A nanobody against a molybdate transport system regulatory protein

A surface rich in charged and polar side chains is awkward to bind, because every group that loses its water needs something in return. The site considered here, on a molybdate transport system regulatory protein from Pseudomonadota, poses that problem: it is mostly helical, with aspartate, glutamate, arginine and glutamine interspersed among alanines and leucines.

The target sequence, which may be a single domain of the protein, is: MHRLDLKIRLHCGADIAIGPGKADLLEAIRQTGSISAAARSLGMSYRRAWLLVETMNRCFKEPLVTTLAGGRHGGGTQLTEVGVHVLRRYRDLCDQALAAVQDGLDDLGALLADPTR

The starting nanobody is: EVQLVESGGGLVQPGGSLRLSCAASGFTFSLKSAAWFRQAPGKEREGVSGINLIDGSTYYADSVKGRFTISSDNAKNTVYLQMNSLRPEDTAVYYCARGYLPFLIPLTTKGYWYWGKGTLVTVSS

All structures and changes in binding described here are predictions, not measurements. Numbering runs sequentially along each chain and follows no antibody scheme. Every substitution is in the binder, and each trial is compared with the parent sequence, meaning the best design up to that point.

Trial 1 makes G111N and W113Q in CDR3, and the variant is predicted to bind far worse. In the parent sequence, binder W113 hydrogen-bonds to target E27 and lies against target E27, R30, V84, L87 and R88, while binder G111 just grazes the surface. The variant cannot be placed reliably on the target. Losing the broad indole ring or crowding the glycine position could each be responsible.

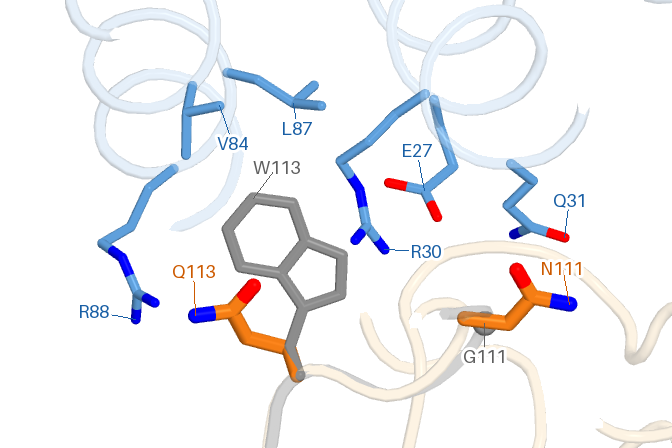
G111N and W113Q laid onto the parent pose near target E27, R30, Q31, L87 and R88, with old side chains gray, new ones orange and target residues blue. Each close-up shows one of several predicted models, with close polar atoms joined by dashes; only those that persist from model to model count as bonds in the text.

Trial 2 combines S33N in CDR1 with L104V in CDR3 and outperforms the parent sequence in silico. Binder position 33 has no lasting contact with the target before or after, and valine rests on target A28 and Q31 just as leucine does. The contacts therefore do not explain the gain. Both substitutions are carried forward.

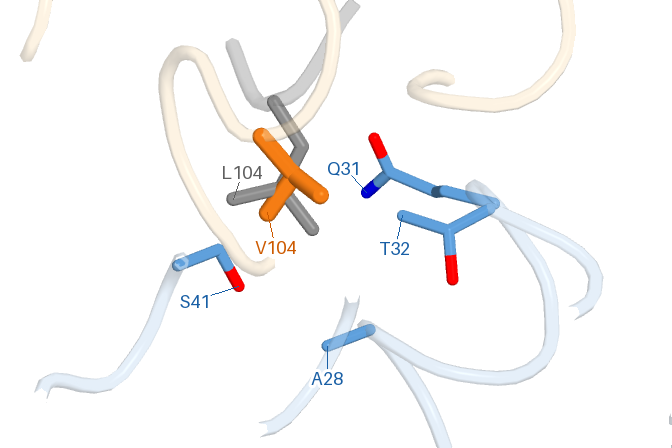
L104V beside target A28, Q31, T32 and S41.

Trial 3, with S30G in CDR1 and V104S in CDR3, is strongly disfavored by the calculation. Binder S30 hydrogen-bonds to target D95, in part through backbone, and binder V104 covers target A28 and Q31. The pair removes a hydroxyl from a polar contact and adds one to a packing contact. Either might be why no convincing complex emerges, and neither is kept.

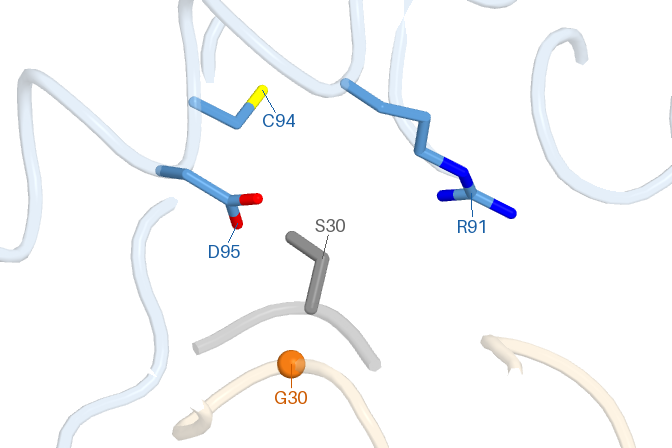
S30G near target R91, C94 and D95.

Trial 4 tests S30N alone, which is predicted to boost binding. Asparagine still hydrogen-bonds to target D95, although the backbone bond is lost. Binder Y100 gains a hydrogen bond to the same aspartate, binder F27 trades target Q96 for L98 and Q102, and binder F29 leaves target D95 and A99. The benefit may come from this resettling of donors around the carboxylate. S30N joins the parent sequence.

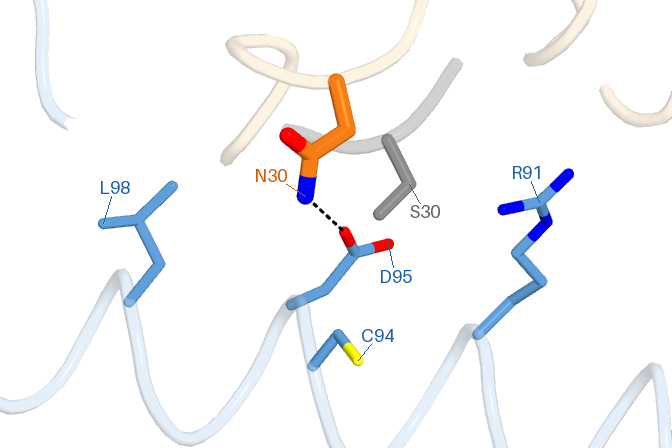
S30N with target R91, C94, D95 and L98.

Trial 5 introduces L101F and G111R in CDR3, giving what is expected to be a much weaker binder. Binder L101 normally nestles among target D24, E27, A28 and L42, and binder G111 skims target E27 and Q31. Both replacements add bulk close to the target, a plausible reason why the variant has no dependable modelled position. The pair is dropped.

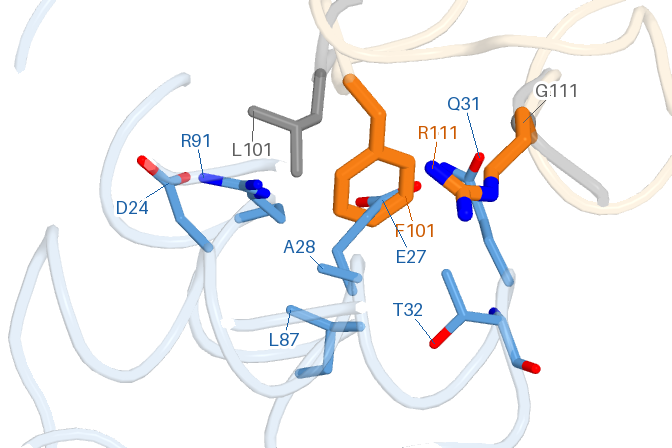
L101F and G111R laid onto the parent pose near target D24, E27, A28 and Q31.

Trial 6 pairs K110E with W113L in CDR3 and underperforms badly in silico. Binder K110 makes a backbone hydrogen bond with target R30 and touches target Q31, while binder W113 spans target E27, L87, R88 and R91. No trustworthy arrangement is found for the variant, which is discarded. Leucine lacks the indole's hydrogen-bond donor, and the new glutamate may be unwelcome near target E27.

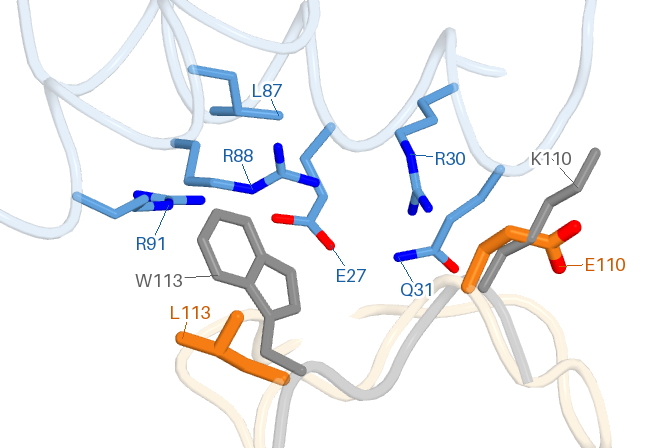
K110E and W113L laid onto the parent pose beside target E27, R30, Q31, L87, R88 and R91.

Trial 7 makes only L101I, and this is predicted to diminish binding. Isoleucine stays against target D24 and E27 but gives up target A28 and L42, and binder K110 loses its packing against target Q31. Leucine and isoleucine are equal in size and similarly nonpolar, so the branching of the side chain appears to matter. Leucine stays.

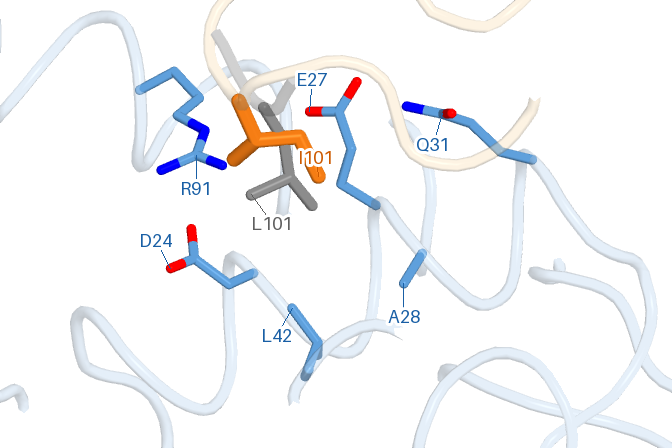
L101I among target D24, E27, A28, Q31, L42 and R91.

Trial 8, the single substitution G111M, is heavily disfavored by the calculation. Glycine only brushes target E27 and Q31, yet with methionine there the binder has no reliable placement. There may be no room for a side chain, or CDR3 may need a backbone conformation that glycine adopts most easily. Glycine is retained.

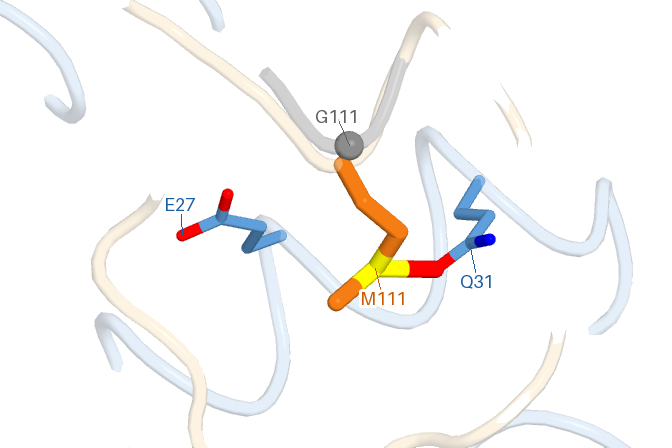
G111M next to target E27 and Q31.

Trial 9 makes F27Y in CDR1 and Y100F in CDR3, and predicted binding is far worse. Binder F27 lies along target D95, L98, A99 and Q102, whereas tyrosine keeps only A99. Binder F100 still meets target R91 but loses the packing and hydrogen bond to target D95. Contacts elsewhere are both gained and lost. Adding one hydroxyl, removing the other, or both may do the damage, and the parent sequence stands.

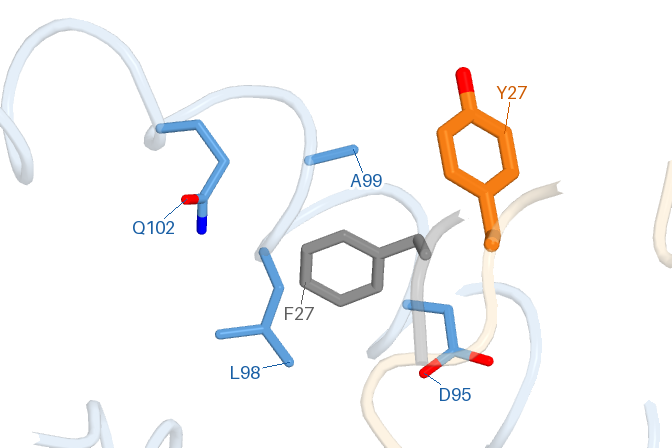
F27Y against target D95, L98, A99 and Q102.

Trial 10 combines N30S with V104D and is expected to give a far weaker binder. The contacts with target D95, A28 and Q31 give way to an uncertain placement, and the variant is rejected. N30S merely restores the design from trial 2, which does form a modelled complex, so V104D is the likely main cause. Burying a carboxylate against target A28 would cost hydration with little return.

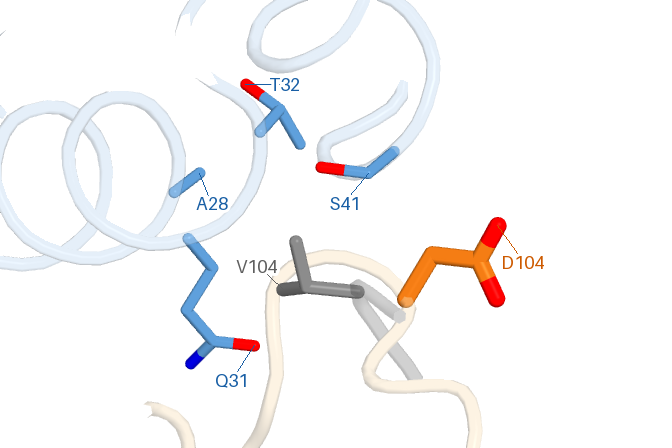
V104D laid onto the parent pose near target A28, Q31, T32 and S41.

Trial 11 brings Y100G and G111S into CDR3 and greatly underperforms in silico. It deletes the ring that rests on target R91 and hydrogen-bonds to target D95, and it adds a small side chain near target E27 and Q31. The calculation finds no convincing fit, and the two effects cannot be separated. Neither substitution is adopted.

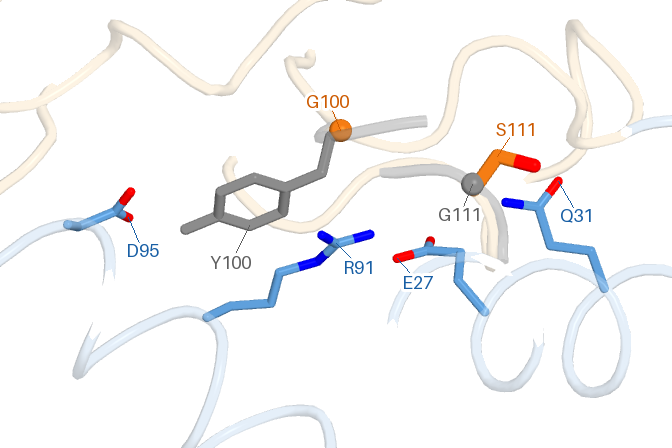
Y100G and G111S laid onto the parent pose with target E27, Q31, R91 and D95.

Trial 12 joins F29N in CDR1 to W113R in CDR3, and the result is predicted to bind worse. Binder F29 touches target M1 and L98, while asparagine hardly reaches the surface. Binder R113 forms a salt bridge with target D92, but it sits against the like-charged target R88 and lacks the tryptophan's contacts with target E27, L87 and R91. The new salt bridge apparently does not cover the combined losses, and the variant is set aside.

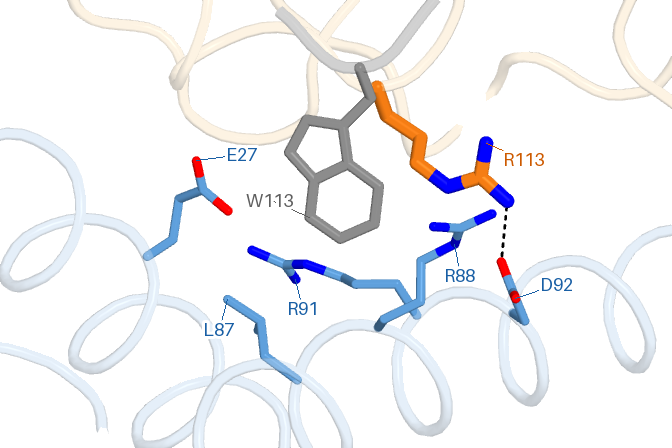
W113R among target E27, L87, R88, R91 and D92.

Trial 13 tests V104W, which is predicted to diminish binding sharply. Valine sits on target A28 and Q31, but the much larger tryptophan makes no persistent contact. Binder F103 picks up target A28, while binder L101, I105 and K110 lose packing against target L42, T32 and Q31, respectively. The ring is probably too big for this spot and displaces the loop, so valine remains.

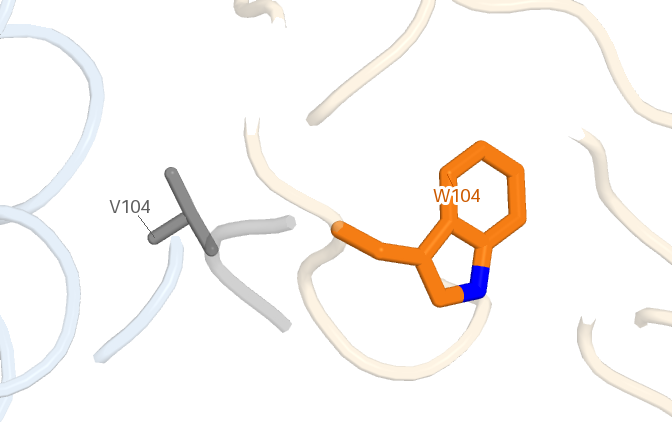
V104W with the parent binder laid onto the new pose and no target residue near enough to draw.

Trial 14 changes two CDR3 neighbors with V104M and I105Q, and the calculation strongly disfavors it. Methionine keeps target A28 and Q31 and adds S41. Glutamine stays on target T32 and exchanges packing against target Q31 for a backbone hydrogen bond. However, binder L101 leaves target D24, E27 and L42, with binder P102 taking over the latter two. That shift may outweigh the new contacts. The parent sequence is unchanged.

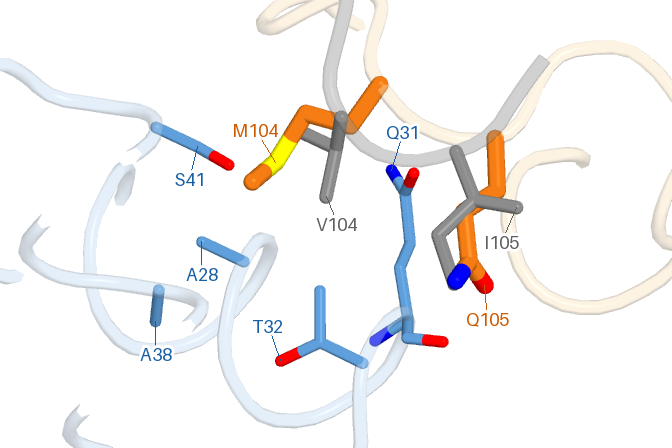
V104M and I105Q beside target A28, Q31, T32, A38 and S41.

Trial 15 makes F27L and Y100R, and a much weaker binder is expected. Both aromatic rings around target D95 are removed, and no credible bound arrangement remains. Arginine could in principle pair with that aspartate, but it would also bring positive charge up to target R91, and leucine may cover the helix less well than phenylalanine. Neither is carried forward.

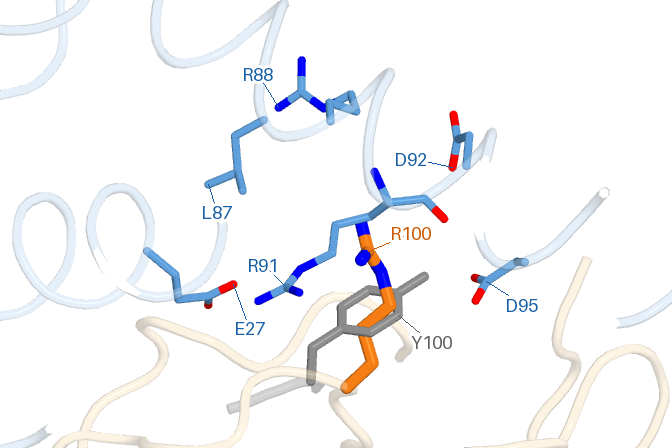
Y100R laid onto the parent pose near target E27, R88, R91, D92 and D95.

Trial 16 combines F29N in CDR1 with P106M in CDR3 and is predicted to bind better. Asparagine again gives up packing against target M1 and L98, but methionine reaches target T32, where proline has no stable contact. Binder F103 settles onto target S41 and L42, as binder L101 releases target L42 and binder V104 leaves target A28 and Q31. Binder K32 also approaches the like-charged target R3. A reseated CDR3 plausibly explains the gain, though neither substitution is tested alone. Both enter the parent sequence, and the tolerance of F29N here suggests that W113R is the main liability in trial 12.

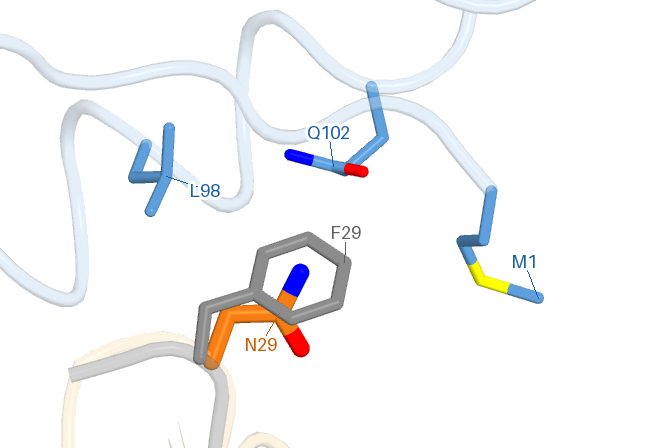
F29N near target M1, L98 and Q102.

Trial 17 makes G111N by itself and underperforms by a wide margin in silico. Glycine has only a glancing contact with target Q31, but asparagine leaves the binder without a dependable placement, as methionine does. This again points to limited room or backbone geometry, and it suggests that G111N could suffice to explain trial 1. Glycine is kept.

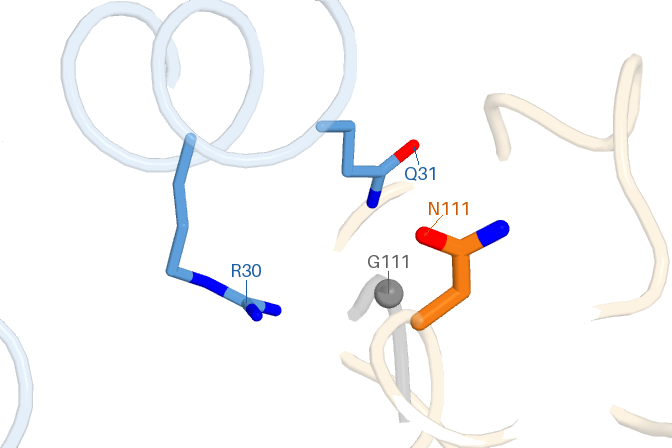
G111N beside target R30 and Q31.

Trial 18 swaps isomers in CDR3 with L101I and I105L, and the variant is predicted to bind far worse. In the parent sequence, binder L101 lies against target D24 and E27, and binder I105 against target A28 and S41. The variant yields no reliable complex and is dropped. L101I alone is less damaging in trial 7, so I105L or the rearranged loop may add to the cost.

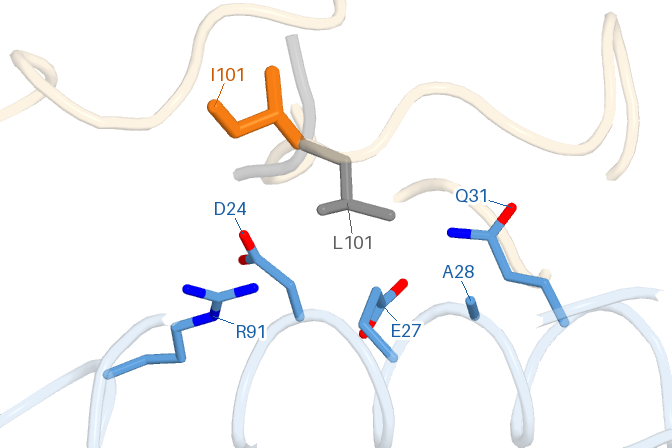
L101I with target D24, E27, A28, Q31 and R91.

The best design overall comes from trial 16 and carries F29N, S30N, S33N, L104V and P106M. It is predicted to bind far better than the starting nanobody, although confidence in its modelled interface is only moderate.

Its sequence is: EVQLVESGGGLVQPGGSLRLSCAASGFTNNLKNAAWFRQAPGKEREGVSGINLIDGSTYYADSVKGRFTISSDNAKNTVYLQMNSLRPEDTAVYYCARGYLPFVIMLTTKGYWYWGKGTLVTVSS

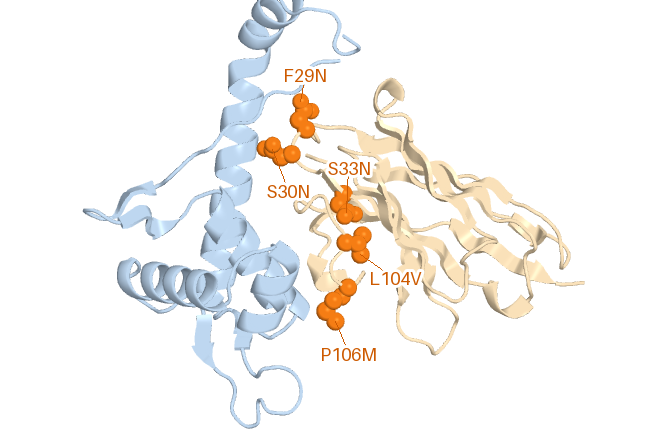
The whole final complex, with the target pale blue, the binder pale orange and side chains that differ from the start as orange spheres.

The predictions favor a binder that lays aromatic rings along this target's helices and offers neutral hydrogen-bond donors to its carboxylates. Binder F27 covers target D95, L98, A99 and Q102, binder N30 and Y100 hydrogen-bond to target D95, and binder W113 bonds to target E27 while resting on target L87, R88 and R91. The support for these aromatics comes from modelled contacts and paired substitutions only. Elsewhere, well-fitted nonpolar side chains are favored: binder L101 against target D24 and E27, binder F103 against target S41 and L42, binder I105 against target A28 and S41, and binder M106 against target T32.

The predictions also favor keeping glycine at binder position 111 and a compact nonpolar residue such as valine at 104, even though neither contributes much direct contact in the best design. They argue against any side chain at 111, aspartate or tryptophan at 104, and isoleucine at 101. With less certainty, they also argue against removing the interface aromatics or placing arginine beside the target's own arginines.